Client: The target is a PRD domain protein (TIGR03582 family) from Dielma fastidiosa.

Target sequence: MKLKYLDTILNNSDVSAEVSEEIVRCMKQVDEKLKQLKIEFSDENAEMVFTNHLVALTKRILSKEFIPDLDDSLMEGVSLQAMQLSEELVKDLFESHGCEVNKSELFLVATHIQLYLENRKDGKNNE

Starting minibinder sequence: SNELRKIFLAILEAFMGNPKLSDLLQDISSLMYFRFMRAMRRGGDEEELEKIIEEFLKLAGKFIEEGEDEGEAEFLEEIAEALRERR

How does this 87-residue binder sit on the target?

Consultant: Mostly through its second helix. At one end, binder D23 and D27 form salt bridges with target K59 and R60. Midway, binder S30 hydrogen bonds to target H112, and binder F34 lies against target G77, V78, T111, Q114 and L115. Farther along, binder R38 and R41 pair with target E118 and D122. From the first helix, binder L9 meets target N45, and binder M16 meets target M48, V49 and N52. Every structure and binding change we discuss is a computed prediction, unconfirmed by measurement.

Client: In the first round, would L to A at position 9 and F to K at position 34 make the binder hold on more firmly?

Consultant: No, less firmly, by prediction, so the start remains the working design. The variant has no reliable pose. Alanine may not reach target N45, and lysine puts a charge beside nonpolar target V78 and L115, but either could be responsible.

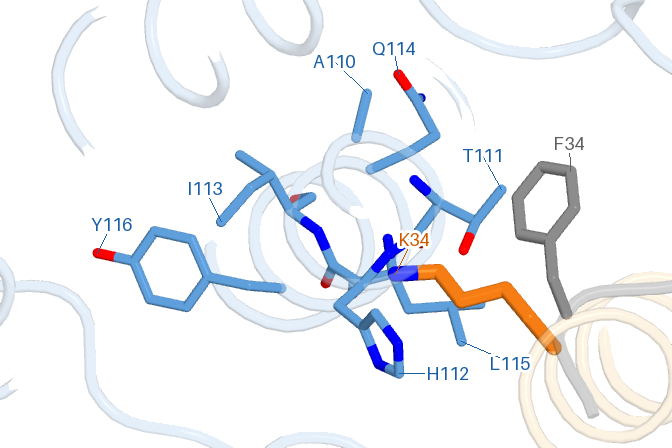
F to K at position 34, overlaid on the earlier pose near target T111, Q114 and L115, with the old side chain gray, the new orange and the target blue. Throughout, dashed lines are the polar contacts of just the one model drawn; the text follows the consensus of the predictions, so the two can differ.

Client: Are L to S at position 9 and D to E at position 27 deleterious together?

Consultant: No, they are predicted to be neutral, and neither is kept. Glutamate preserves the charge that pairs with target R60, but the pose is too uncertain to tell whether that bridge survives.

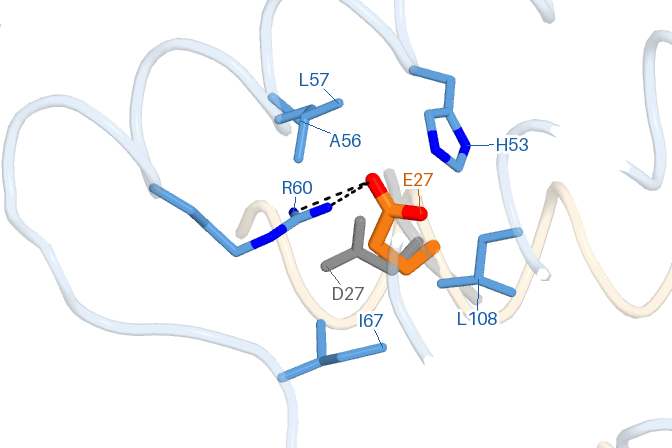
D to E at position 27, near target R60, I67 and L108.

Client: With G to A at position 17 and R to P at position 38, is binding tighter?

Consultant: No, predicted binding is weaker, and both are dropped. No dependable structure emerges. Proline cannot reproduce binder R38's salt bridge to target E118 or its hydrogen bond to the target G77 backbone, and may distort the helix, making it the likelier cause.

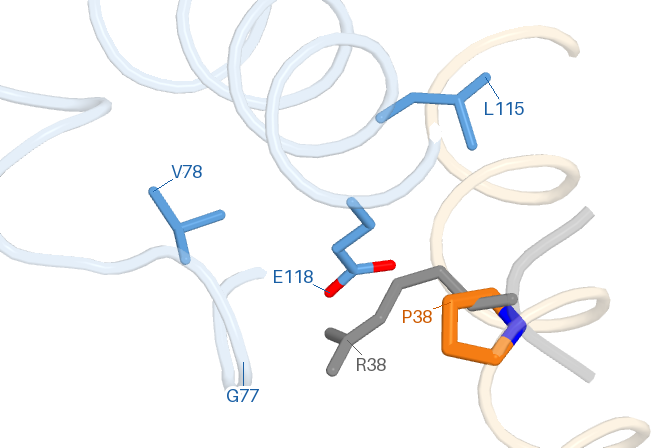
R to P at position 38, near target G77 and E118.

Client: Suppose we substitute R to E at position 5. Is that an upgrade?

Consultant: No, the prediction is more of a wash, so arginine stays. Binder R5 only grazes target D43 and N45, and glutamate finds no lasting partner, which may explain why reversing the charge matters so little.

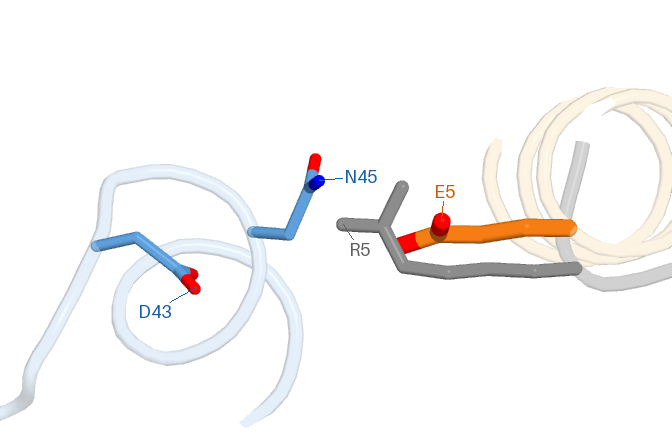
R to E at position 5, near target D43 and N45.

Client: How does R to Q at position 5, with F to Q at position 34, rank against the working design?

Consultant: Below it in predicted binding, so it is set aside. Its placement is unresolved. Since position 5 tolerates a charge reversal, suspicion falls on exchanging the broad ring of binder F34 for a polar amide.

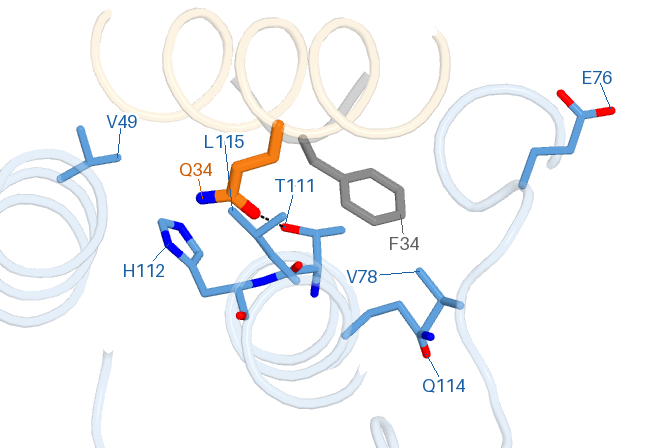
F to Q at position 34, near target V78, T111, Q114 and L115.

Client: Would Q to N at position 26 and L to F at position 31 give a firmer hold?

Consultant: No, the expected hold is about as firm as before, and neither is adopted. Binder N26 still touches target A56 and adds a hydrogen bond to target N52. Binder position 31 trades target L108 for target L74 and F107, while binder R41 loses its bond to the target E118 backbone. Gains and losses may cancel.

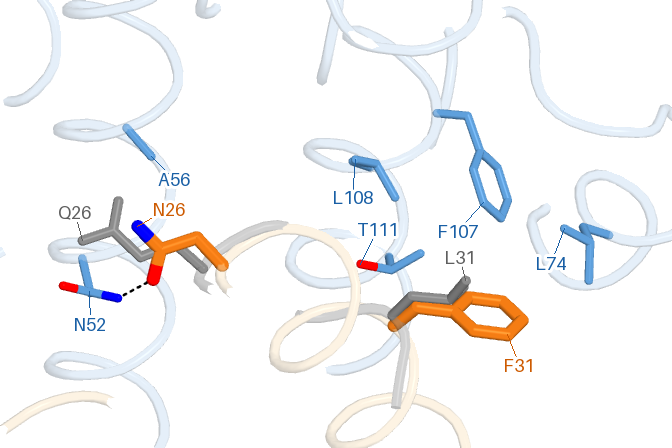
Q to N at position 26 and L to F at position 31, near target N52, A56, L74 and F107.

Client: Is L to M at position 9 deleterious?

Consultant: No, it is computed to be neutral, and leucine stays. Both side chains rest against target N45, so the more flexible methionine appears to add nothing.

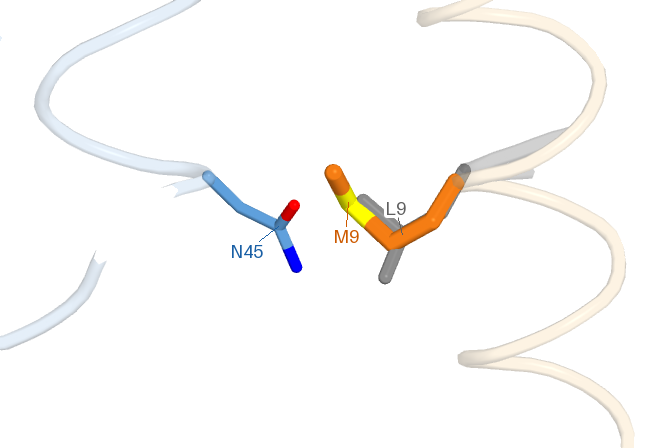
L to M at position 9, beside target N45.

Client: Does the variant with S to T at position 30 bind more tightly?

Consultant: Yes, it is predicted to bind far more tightly, and it becomes the working design. Serine offers a hydrogen bond to target H112, whereas threonine nestles among target H53, L108 and H112. Binder Q26 also gains contact with target H53. The added methyl group probably fills a small gap between the histidine rings and the leucine.

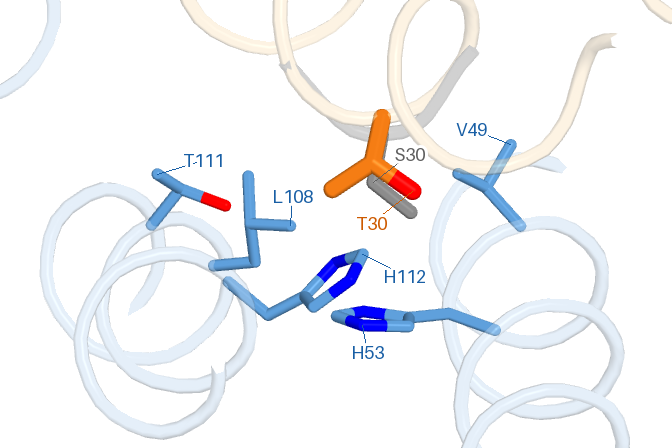
S to T at position 30, among target H53, L108 and H112.

Client: Suppose the next round brings F to I at position 34. Would that be an upgrade?

Consultant: No, a large predicted downgrade, so phenylalanine stays. There is no trustworthy pose, but this substitution comes alone, so hydrophobicity by itself seems insufficient here. The smaller, branched isoleucine probably cannot span from the target's G77 and V78 loop to its T111, Q114 and L115 helix as the ring does.

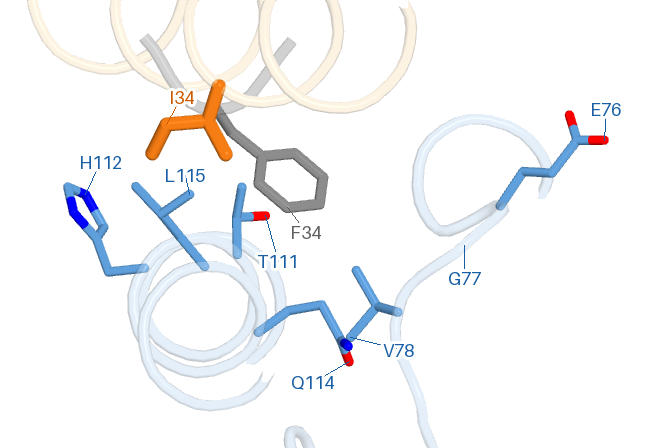
F to I at position 34, near target G77, V78, T111 and L115.

Client: Where does G to A at position 17, with S to N at position 22, rank?

Consultant: Above the working design in predicted binding, and both are carried forward. Binder S22 hardly reaches target N52, while the longer asparagine hydrogen bonds to it, and binder L31 picks up target F107. There are costs: binder position 17 loses the backbone hydrogen bond it has by now with target N12, binder M16 and T30 slip off target V49 and H53 respectively, and binder R41 loses its bond to the target E118 backbone. The new amide bond plausibly helps, but neither substitution is tested alone.

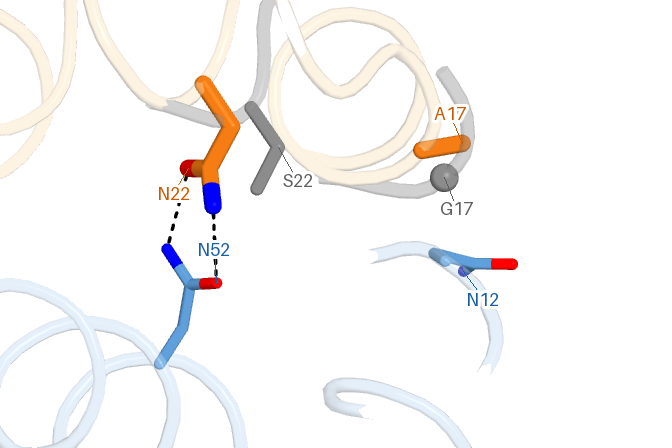
G to A at position 17 and S to N at position 22, near target N12 and N52.

Client: Would the binder hold more firmly with L to D at position 12 and A to S at position 17?

Consultant: No, far less firmly, as modelled, and both are discarded. The bound arrangement is uncertain. Binder L12 only brushes target V49, so a charge there might be poorly placed against valine or might unsettle the binder's own fold. A contribution from serine cannot be excluded.

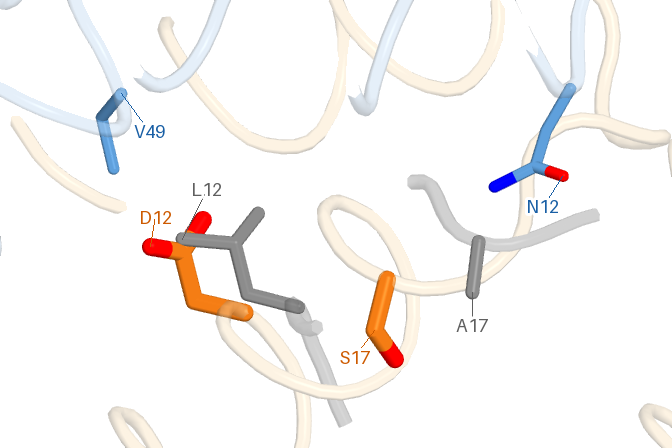
L to D at position 12 and A to S at position 17, near target V49 and N12.

Client: Is A to L at position 17, with N to Q at position 22, deleterious?

Consultant: Yes, it is predicted to be deleterious, and the working design stands. Binder L17 merely skims target T8 and N12. Binder Q22 leaves target N52 to hydrogen bond with target S13, K59 and the I9 backbone, and binder D27 loses contact with target I67. New hydrogen bonds evidently need not make up for the contacts they displace.

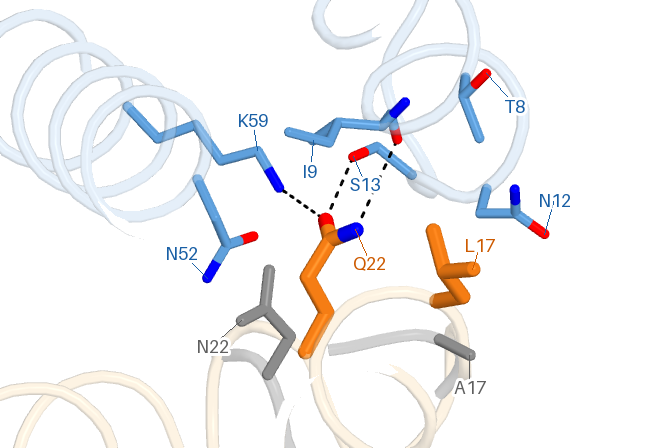
A to L at position 17 and N to Q at position 22, near target I9, N12, S13, N52 and K59.

Client: Do F to L at position 34 and R to G at position 41 tighten binding?

Consultant: No, computed binding is far weaker, and neither is kept. Without a credible pose, the cause is an inference. Leucine lacks the ring's breadth, while glycine removes binder R41's salt bridge to target D122 and hydrogen bond to target N119, and may loosen the helix.

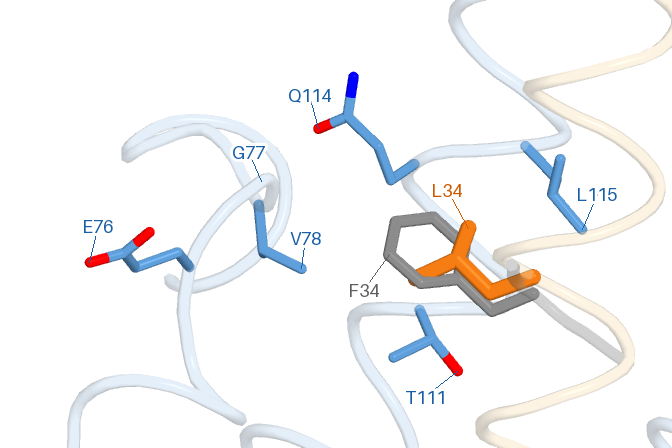
F to L at position 34, near target V78, T111, Q114 and L115.

Client: Suppose we take M to Q at position 16 and P to I at position 19. An upgrade?

Consultant: No, a steep downgrade in the prediction, so both are dropped. Binder Q16 keeps target N52 but loses target M48, while binder I19, like the proline, makes only glancing contact. Binder N22 loses its bond to target N52, and binder Q26 lets go of target H53 and R60. Binder D27 regains target R60 but sits near the like-charged target E105. Losing the nonpolar contact between methionines may contribute, as may reshaping the start of the second helix.

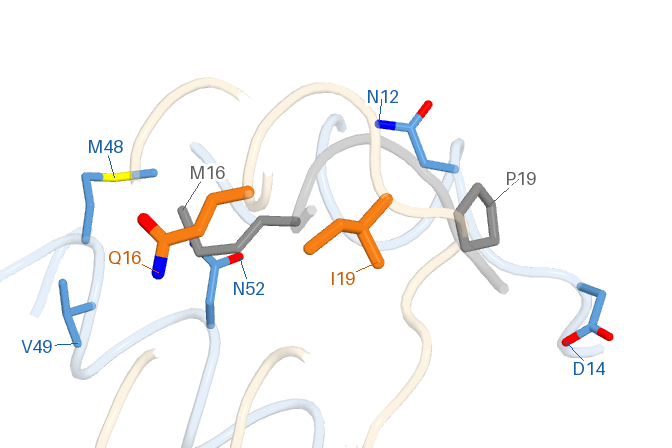
M to Q at position 16 and P to I at position 19, near target N12, M48 and N52.

Client: How should Q to E at position 26, with D to P at position 27, be ranked?

Consultant: Above the working design, by prediction, and both are adopted. Binder E26 stays against target H53 and A56, turns glutamine's hydrogen bond with target R60 into a salt bridge, and hydrogen bonds to target H53. Binder P27 lies against target I67 as aspartate does, but is nonpolar, which may suit isoleucine better. Binder T30 also gains a hydrogen bond to target H53, and binder P19 and L31 settle against target S13 and L108 respectively. The credit belongs to the pair.

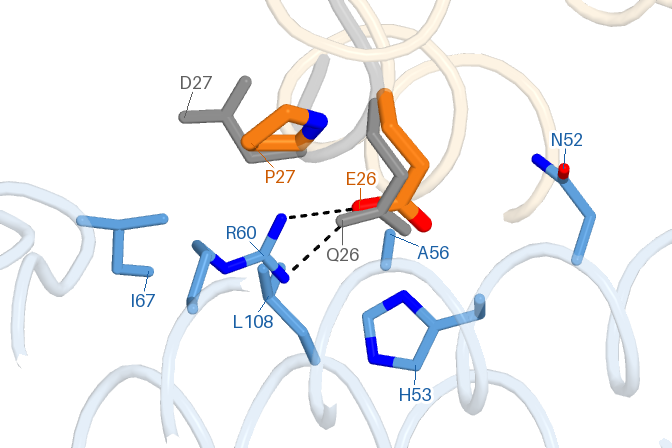
Q to E at position 26 and D to P at position 27, near target H53, A56, R60 and I67.

Client: Would E to R at position 26 and L to M at position 31 make the grip firmer?

Consultant: No, the modelled grip is far less firm, and neither is retained. Binder R26 finds a hydrogen bond to target N52 but places a positive charge beside target R60, where the salt bridge was. Binder M31 keeps target F107 and loses target L108, and binder T30 loses its bond to target H53 and its packing with target H112. Repulsion is a likely cause, though methionine may share the blame.

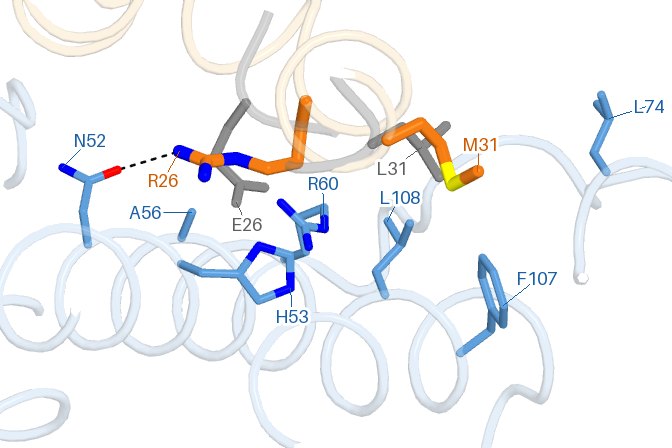
E to R at position 26 and L to M at position 31, near target N52, R60, F107 and L108.

Client: On this working design, is L to M at position 9 deleterious?

Consultant: No, it is again predicted to be neutral, and leucine remains. Contact with target N45 persists. Binder E26 and T30 lose their hydrogen bonds to target H53, so the contacts do not fully explain the unchanged outcome.

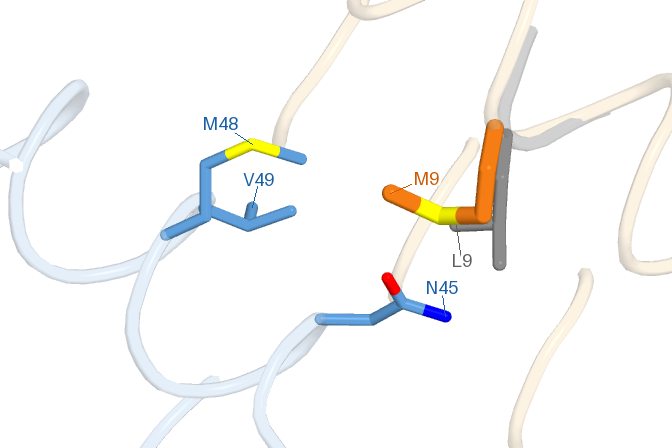
L to M at position 9, near target N45, M48 and V49.

Client: Which design comes out best overall?

Consultant: The one combining G to A at position 17, S to N at position 22, Q to E at position 26, D to P at position 27 and S to T at position 30. It is predicted to bind far better than the start, with a confidently modelled interface.

Final sequence: SNELRKIFLAILEAFMANPKLNDLLEPISTLMYFRFMRAMRRGGDEEELEKIIEEFLKLAGKFIEEGEDEGEAEFLEEIAEALRERR

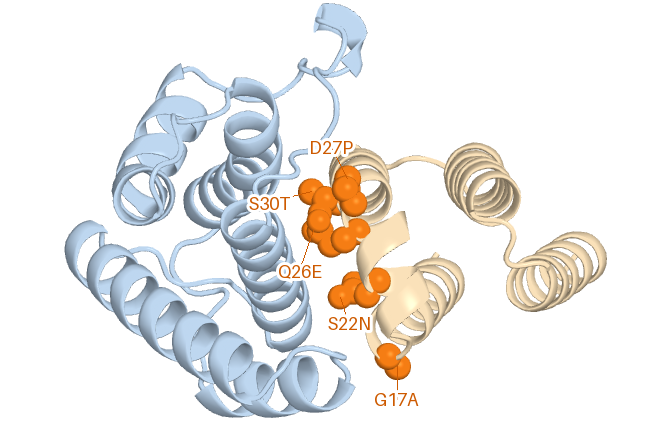
The whole final complex, with the target pale blue, the binder pale orange and side chains that differ from the start as orange spheres.

Client: So what does this target want from a binder?

Consultant: The predictions favor a helix with threonine at position 30, fitted among target H53, L108 and H112, and phenylalanine at 34, spanning target V78 to L115. Single substitutions support both. On paired evidence, they favor asparagine at 22 for target N52, and glutamate at 26 for target R60 alongside proline at 27 for target I67. Binder M16, L31, Y33 and M37 supply further packing, while binder D23, R38 and R41 complement target K59, E118 and D122.

Binder positions 5 and 9 show little response to the single substitutions tried. The predictions argue against smaller or polar residues at 34 and, less directly, against a positive charge at 26, aspartate at 12, glutamine at 16 or 22, and helix breakers in place of the arginines at 38 and 41.